# Nanobody edits at a loop and strand surface of a sorting domain

An exposed hydrophobic patch bordered by lysine and arginine poses a chemical problem: a binder must cover the nonpolar surface while accommodating the charges beside it. The target here, a secretion system C-terminal sorting domain-containing protein from an Ignavibacteriota bacterium, presents such a site to a 121-residue nanobody (VHH). All structures and binding outcomes below are computational predictions, not experimental measurements.

Target sequence: MKNLITSVEQIDNIPVDFSLKQNYPNPFNPSTTIEYSIPSRNHVTLKVYDVLGKEVTTLVSDTKPSGNYQVSFDANNLSSGVYFYRIIAGNFQEVRKMILSK

Starting nanobody: QVQLVESGGGLVQAGGSLRLSCAASGRIASDADNGWFRQAPGKEREFVAVVLWMFGYTDYAHSVKGRFTISRDNAKNTVYLQMNSLKPEDTAVYYCAVHDKDDDDDDTDYWGQGTQVTVSS

Predicted starting complex, target first:
Amino acid sequence: MKNLITSVEQIDNIPVDFSLKQNYPNPFNPSTTIEYSIPSRNHVTLKVYDVLGKEVTTLVSDTKPSGNYQVSFDANNLSSGVYFYRIIAGNFQEVRKMILSK
Amino acid sequence: QVQLVESGGGLVQAGGSLRLSCAASGRIASDADNGWFRQAPGKEREFVAVVLWMFGYTDYAHSVKGRFTISRDNAKNTVYLQMNSLKPEDTAVYYCAVHDKDDDDDDTDYWGQGTQVTVSS
Repeated sequence: MKNLITSVEQIDNIPVDFSLKQNYPNPFNPSTTIEYSIPSRNHVTLKVYDVLGKEVTTLVSDTKPSGNYQVSFDANNLSSGVYFYRIIAGNFQEVRKMILSK
Repeated sequence: QVQLVESGGGLVQAGGSLRLSCAASGRIASDADNGWFRQAPGKEREFVAVVLWMFGYTDYAHSVKGRFTISRDNAKNTVYLQMNSLKPEDTAVYYCAVHDKDDDDDDTDYWGQGTQVTVSS
């Protein structure tokens, strides 16, 4: 018996999973781009930390719909060195390293 | 106040091993972050190894990955750096550091005085 719904809508550009990508450029001077993806609506926190884990700045602290995102980080006022960025979105969290080379 | 004292440095031939210790005097939070840094003559201090406890994250400088291991003994309030397959390029003064985040704005970094590591060829 055929039902009345014979097609499946595919929503383009909805990511399958959470992800946090490596920043580019890396090393960077003084600006870099961080990309992340969320497959469903979540509150997203993306923060930058120095090499000992001290918070430097918050890049994202907002509720986002599903999607792929880019955020710019400008480190004009920071010293050369290693920095980390960490995302938290629901149960997903990830940390990556970036290198500021002035 | 916390004071950090590094030990275990010395002269070693290339290919050898050393274990550095960093003993803390005083109280530090059980989830304080720990790091090792080094400074060669005429160069800026550089990152070697870090454990960021709050993130469950451990990382190493590319130049030491696979050769060095950071660890912590909470009972002895001591952080270690095991250095294997040492190279002359590893010659430097090594510093330990602790970042102890408080529940207010008092983020505190503590640094040791350093221990010399010299790797002869």

Numbering is sequential along each chain and follows no antibody scheme. The target site comprises a loop (Val51, Leu52, Gly53, Lys54) and a strand surface (Tyr49, Val82, Phe84, Arg86, Val95, Lys97). Initially, the binder's CDR3 and framework meet the loop, while CDR2 lies mainly across the strands. Both chains have a Leu52. Each design is made from the parent, meaning the best design so far, and compared with it.

## CDR2 and CDR3 across the site

Design 1 carries M54R. Next to the parent, it is predicted to bind the target better, and the edit is kept. Binder Met54 only grazes target Arg86, and the arginine is similarly peripheral, brushing target Gly53 and Arg86. These contacts do not explain the gain, although a charged side chain may suit a position so little buried by the target.

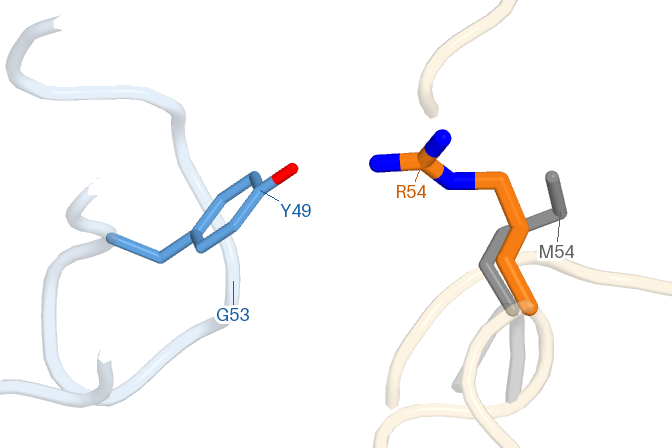
M54R near target Tyr49 and Gly53, with the old side chain gray, the new one orange and target residues blue, as in all close-ups. Throughout, dashed lines are the polar contacts of just the one model drawn; the text follows the consensus of the predictions, so the two can differ.

Design 2 introduces F55V. Its modelled interaction loses a great deal of strength, and the parent stands. Binder Phe55 rests against target Tyr49, Arg86 and Val95, whereas the valine variant cannot be placed reliably. A short, β-branched side chain probably fails to reach across this surface.

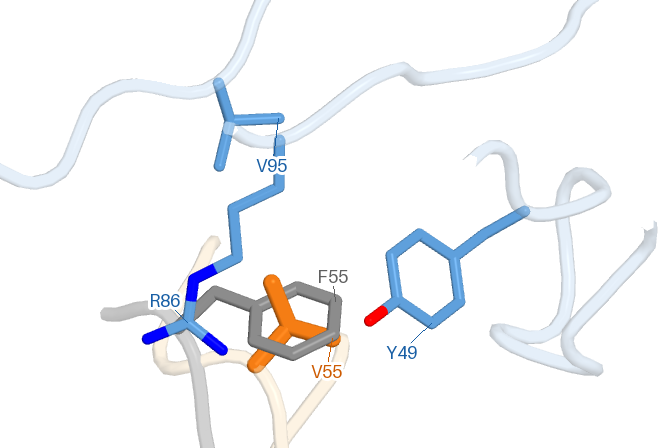
F55V with target Tyr49, Arg86 and Val95.

For design 3, A97L+D109R, the prediction is sharply reduced binding, and neither edit is kept. In the parent, binder Ala97 sits against target Leu52, and binder Asp109 skims target Leu52 and Lys54. The variant has no dependable binding mode. Leucine may crowd the loop, or arginine may repel the target lysine, but the effects cannot be separated.

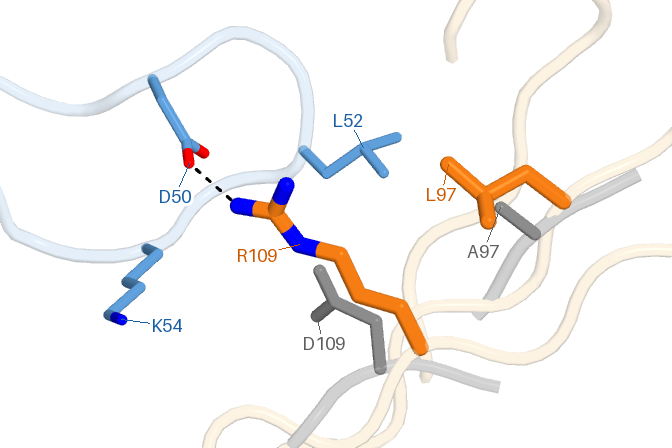
A97L+D109R with target Asp50, Leu52 and Lys54.

## CDR2 against the strands

Design 4, D59G, is predicted to bind worse than the parent and is set aside. Binder Asp59 lies against target Phe84 and Lys97 and forms a salt bridge with the lysine. Glycine makes no lasting contact, so the loss of charge pairing and packing is the likely cost.

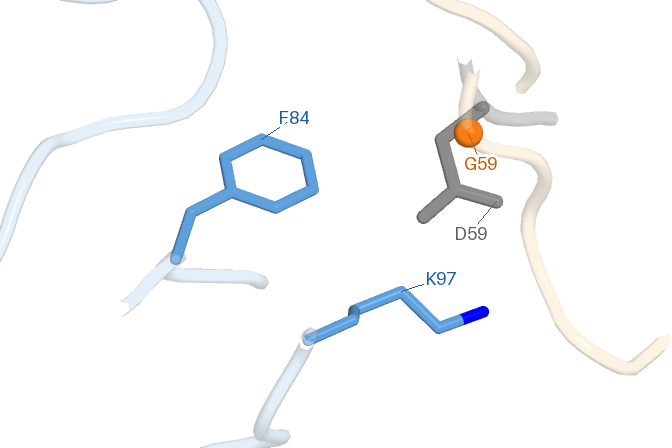
D59G with target Phe84 and Lys97.

In design 5, Y57V, the computed interaction gains strength, and this variant becomes the parent. Valine covers target Phe84 and Val95, as tyrosine does. Nearby, binder Val50 shifts from target Phe84 to Val51, and binder Tyr60 loses its backbone hydrogen bond to target Lys97. A compact hydrophobic group appears sufficient here and may let the surfaces settle together differently.

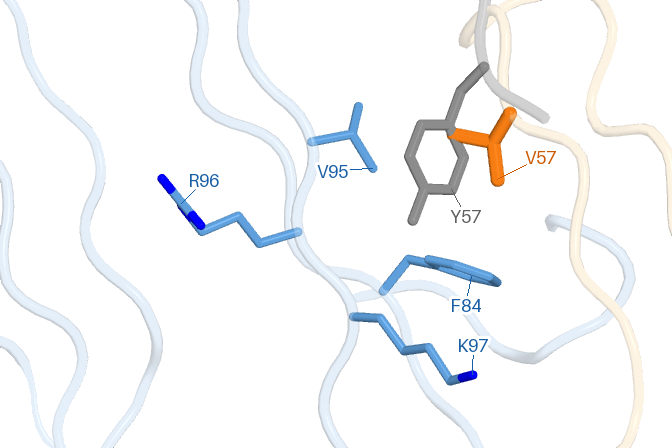
Y57V with target Phe84, Val95, Arg96 and Lys97.

## Around the target loop

Design 6 combines G35N+L52E. The prediction is a large reduction in binding, so the parent is retained. Binder Gly35 lightly meets target Leu52, while binder Leu52 nestles against target Leu52, Gly53 and Phe84. No credible complex emerges for the variant. Burying a carboxylate among nonpolar groups is plausibly costly, though the asparagine could also lack room.

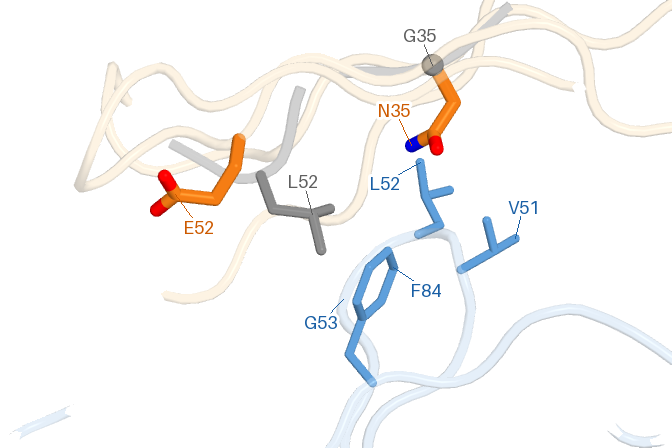
G35N+L52E, laid onto the parent's pose, with target Val51, Leu52, Gly53 and Phe84.

Design 7, D107E, is expected to bind about as well as the parent and is not adopted. Binder Asp107 leans on target Lys54, whereas the longer glutamate approaches the like charge of target Glu55. Binder His99 also loses its hydrogen bond to the target Leu52 backbone. Both changes look unfavorable, so the contacts do not readily account for the neutral result.

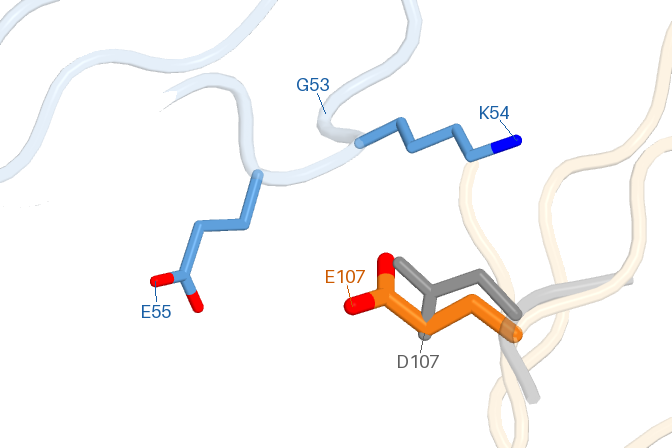
D107E with target Gly53, Lys54 and Glu55.

With F55Y+H99G, design 8 loses much of the parent's predicted strength and is discarded. In the parent, binder Phe55 covers target Tyr49, Arg86 and Val95, while binder His99 lies along target Leu52, Gly53 and Lys54 and hydrogen-bonds to the loop backbone. The variant's placement is uncertain. Glycine removes the ring that holds the loop and tyrosine adds a hydroxyl that needs a partner; either could contribute.

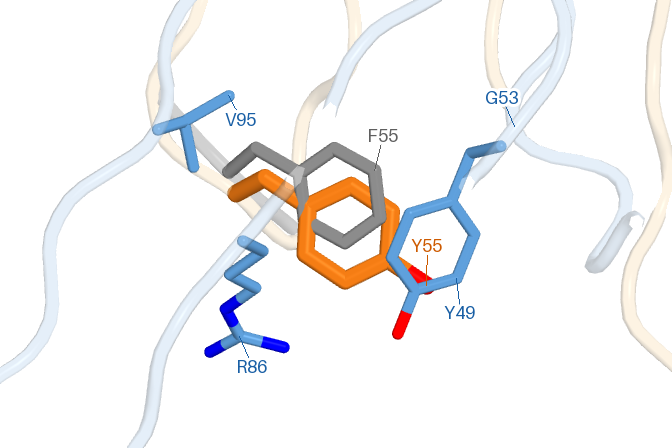
The F55Y edit with target Tyr49, Gly53, Arg86 and Val95.

For design 9, H99W, the prediction is greatly reduced binding, and histidine stays. Tryptophan preserves the packing and backbone hydrogen bond at target Leu52 but gives up target Gly53 and Lys54. Binder Val50 also parts from target Leu52. New contacts, binder Phe55 on target Gly53 and a salt bridge from binder Asp109 to target Lys54, do not compensate. The larger ring probably fits the loop poorly.

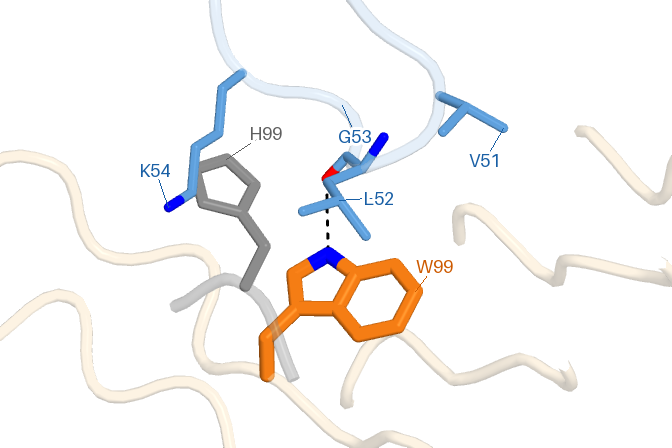
H99W with target Val51, Leu52, Gly53 and Lys54.

## The CDR2 face over target Tyr49 and Phe84

Design 10 carries F55L. It is predicted to bind better than the parent and replaces it. Leucine keeps the contacts with target Tyr49 and Arg86 but relinquishes target Val95. Binder Arg54 gains a backbone hydrogen bond to target Arg86, and binder Leu52 reaches target Val51. Leucine may offer the reach that valine lacks while letting CDR2 approach more closely than phenylalanine allows.

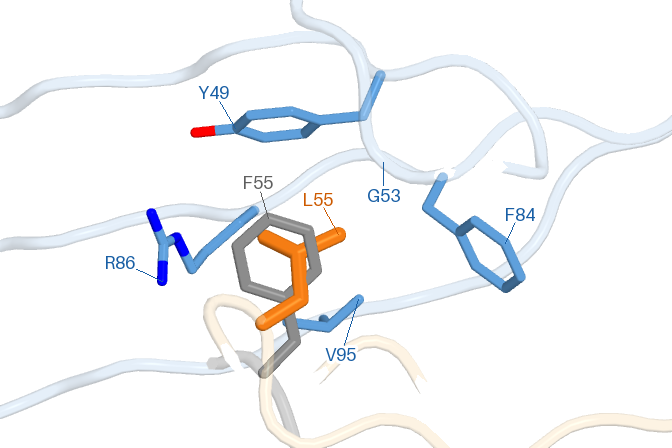
F55L with target Tyr49, Gly53, Phe84, Arg86 and Val95.

In design 11, L55S, the modelled interaction weakens greatly, and leucine is retained. Binder Leu55 lies against target Tyr49 and Arg86, but the serine variant finds no well-defined position on the target. Together with the valine result, this suggests a need for a nonpolar side chain long enough to span the gap.

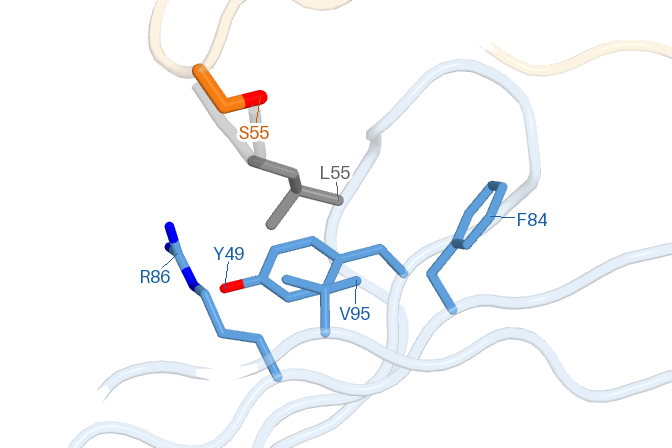
L55S, laid onto the parent's pose, with target Tyr49, Phe84, Arg86 and Val95.

Design 12 pairs L52I+D59W. Predicted binding falls steeply, and the parent stands. Isoleucine retains target Leu52, Gly53 and Phe84 but loses Val51. Tryptophan contacts target Phe84 and Lys97 without the aspartate's salt bridge. Meanwhile, binder Val50 gains target Leu52, and binder Phe47 leaves target Val82. Lost charge pairing and altered shape are both plausible causes, and neither edit is isolated.

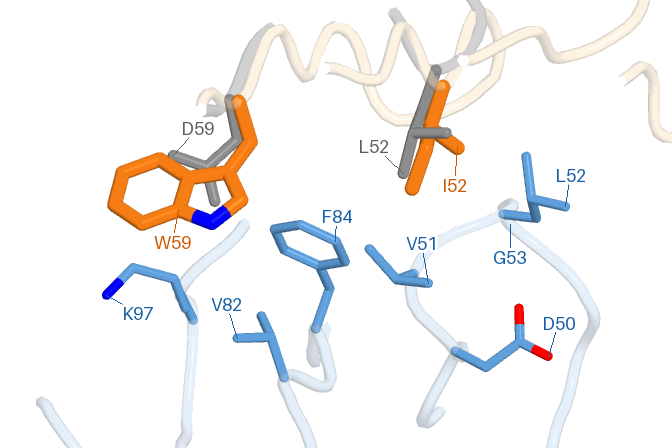
L52I+D59W with target Asp50, Val51, Leu52, Gly53, Val82, Phe84 and Lys97.

Design 13, G35R+L52D, is predicted to bind far worse than the parent and is dropped. Binder Leu52 normally contacts target Val51, Leu52, Gly53 and Phe84, with binder Gly35 just reaching target Leu52. The variant yields no trustworthy arrangement. Both edits bring charge to a hydrophobic part of the site, where shedding water would presumably be expensive.

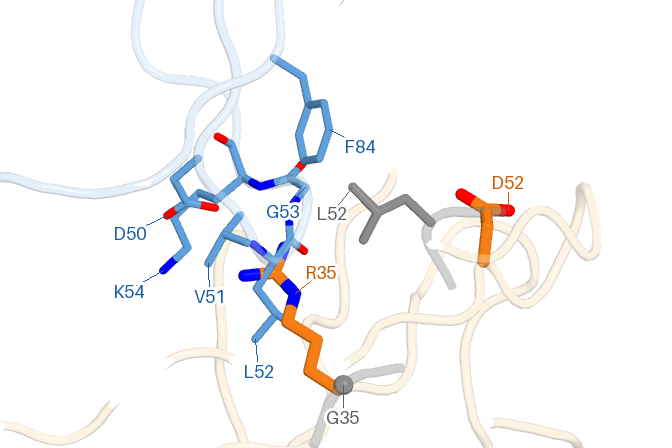
G35R+L52D, laid onto the parent's pose, with target Asp50, Val51, Leu52, Gly53, Lys54 and Phe84.

## The CDR1 and CDR2 periphery

With N34M, design 14 loses predicted strength against the parent and is not carried forward. Asparagine and methionine each make only glancing contact with target Leu52, so the interface offers no clear explanation.

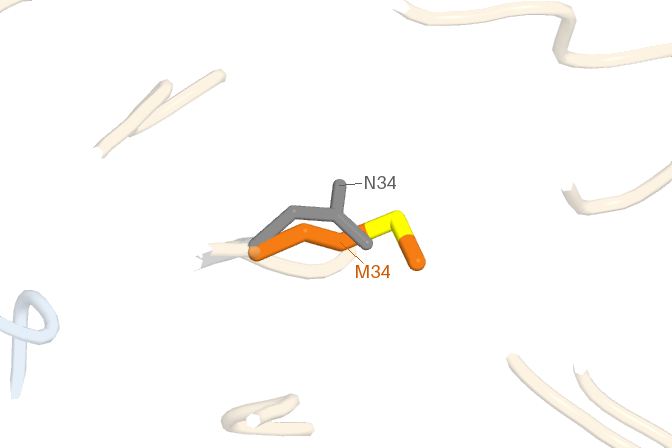
N34M, with no target residue close enough to be drawn.

For design 15, R54W, the prediction is reduced binding, and arginine stays. The backbone hydrogen bond to target Arg86 persists with either residue and cannot explain the difference. Since arginine also outperforms methionine, this position may prefer a well-solvated side chain to a hydrophobic one.

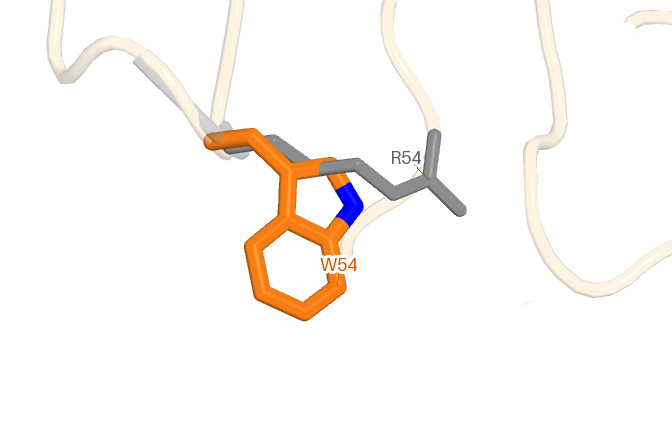
R54W, with no target residue near enough to appear.

Design 16 combines N34M+W53P. Next to the parent, it is predicted to bind better, and both edits are kept. Binder residue 34 still only brushes target Leu52, and neither tryptophan nor proline at binder position 53 engages the target steadily. Elsewhere, binder Leu55 gains target Phe84, while binder Leu52 loses target Val51. Because N34M alone is unfavorable in the same parent, the gain points to W53P, either independently or in concert with methionine. Proline restricts the backbone and may hold CDR2 in a useful shape.

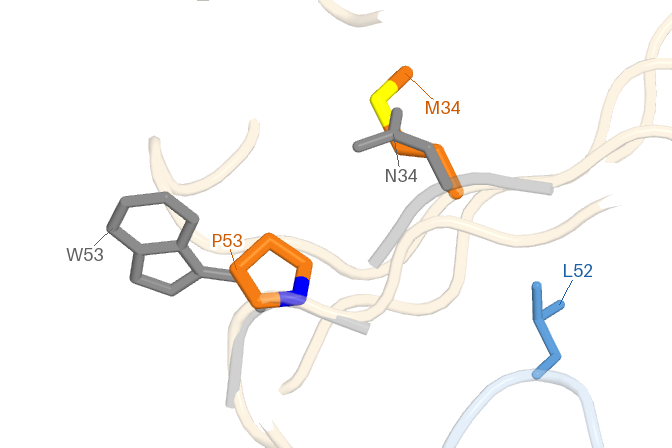
N34M+W53P with target Leu52.

## CDR2 around target Phe84

In design 17, L52F, the computed interaction loses much of its strength, and the parent is retained. Phenylalanine keeps the leucine's contacts with target Leu52, Gly53 and Phe84 and adds Val51. Binder Trp111 meets target Leu52, and binder Asp109 forms a salt bridge with target Lys54. However, binder Val50 and Leu55 lose target Val51 and Phe84, respectively. The ring may win its own contacts by displacing its neighbors.

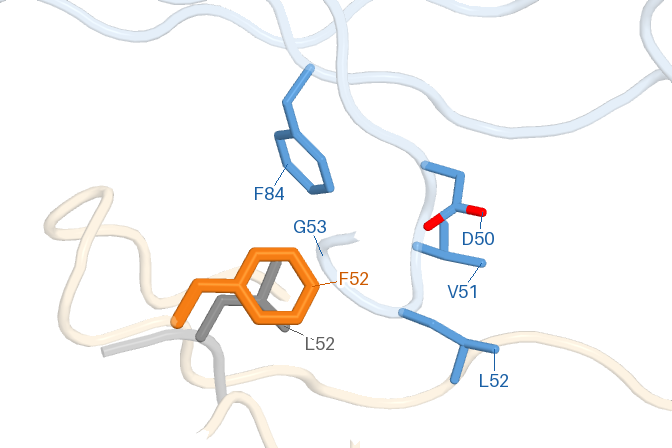
L52F with target Asp50, Val51, Leu52, Gly53 and Phe84.

For design 18, L52Q, the prediction is much weaker binding, and leucine stays. Glutamine hydrogen-bonds to the backbone of target Asp50 and Val51 and still meets target Phe84, but abandons target Leu52 and Gly53. As with phenylalanine, the binder's Asp109 salt bridge appears while its Val50 and Leu55 lose the same contacts. The new polar bonds apparently cannot replace a close nonpolar fit.

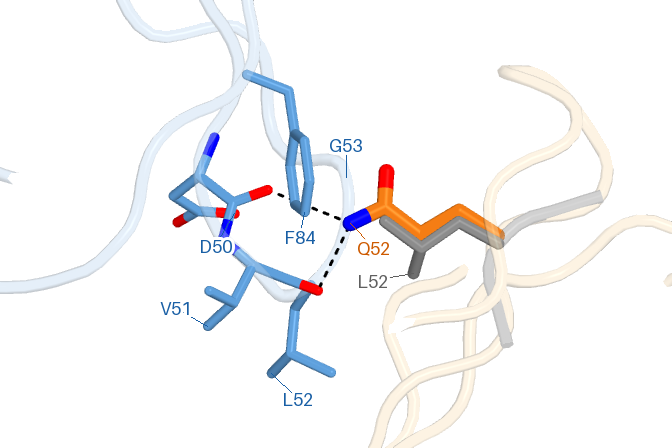
L52Q with target Asp50, Val51, Leu52, Gly53 and Phe84.

Design 19, D59P, is predicted to bind far worse than the parent and is rejected. Proline touches target Phe84 but loses both the packing and the salt bridge with target Lys97. Binder Val50 leaves target Val51, although binder Asp33 gains target Leu52 and binder Asp109 packs and pairs with target Lys54. As with glycine, the missing carboxylate probably matters, and proline may also distort the backbone.

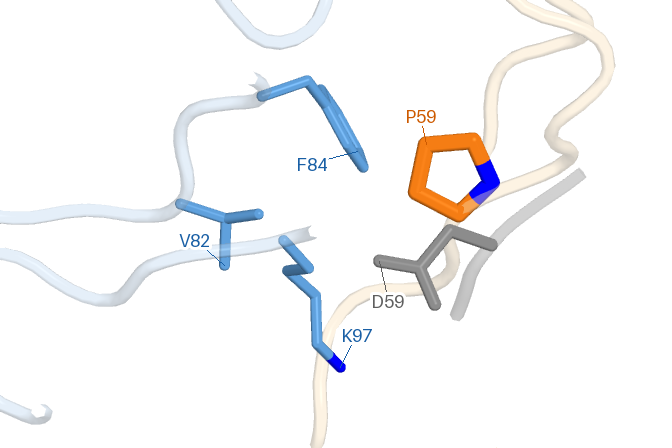
D59P with target Val82, Phe84 and Lys97.

## The assembled interface

The best design overall is design 16, which carries N34M+W53P+M54R+F55L+Y57V. It is predicted to bind far better than the starting nanobody, and its interface is modelled with confidence.

Final sequence: QVQLVESGGGLVQAGGSLRLSCAASGRIASDADMGWFRQAPGKEREFVAVVLPRLGVTDYAHSVKGRFTISRDNAKNTVYLQMNSLKPEDTAVYYCAVHDKDDDDDDTDYWGQGTQVTVSS

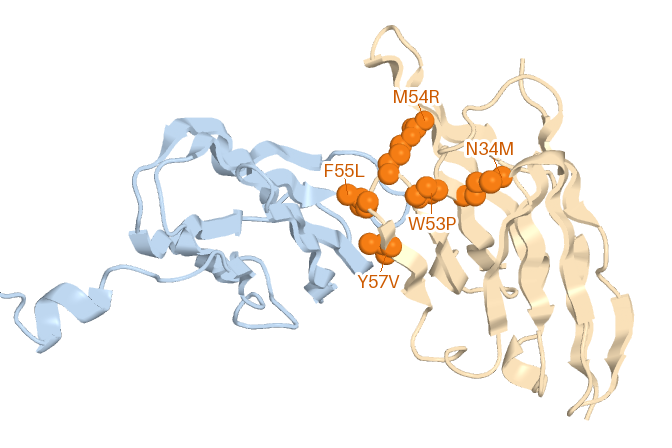
The whole final complex, with the target pale blue, the binder pale orange and side chains that differ from the start as orange spheres.

At the target loop, the predictions favor a closely fitted, mostly nonpolar surround. Binder Phe37, Phe47, Val50 and Ala97 together cover target Val51 and Leu52, and binder His99 supplies a hydrogen bond to the loop backbone without the bulk of tryptophan. Binder Leu52 links the loop to target Phe84, and no design that replaces it does as well. At the rim, binder position 107 accepts either acidic residue.

Over the strands, the predictions favor aliphatic side chains of matched length, leucine at binder position 55 and valine at 57, together with an aspartate at 59 to pair with target Lys97. At the periphery they favor binder Arg54, and Pro53 alongside Met34. The binder edits to avoid are short side chains at 55, aromatic or polar ones at 52, tryptophan at 54 or 99, and removal of the acid at 59. Enlarging binder Gly35 or Ala97 is suspect, though tested only alongside other edits. Across this site, added contacts do not reliably improve predicted binding when they disturb the existing fit.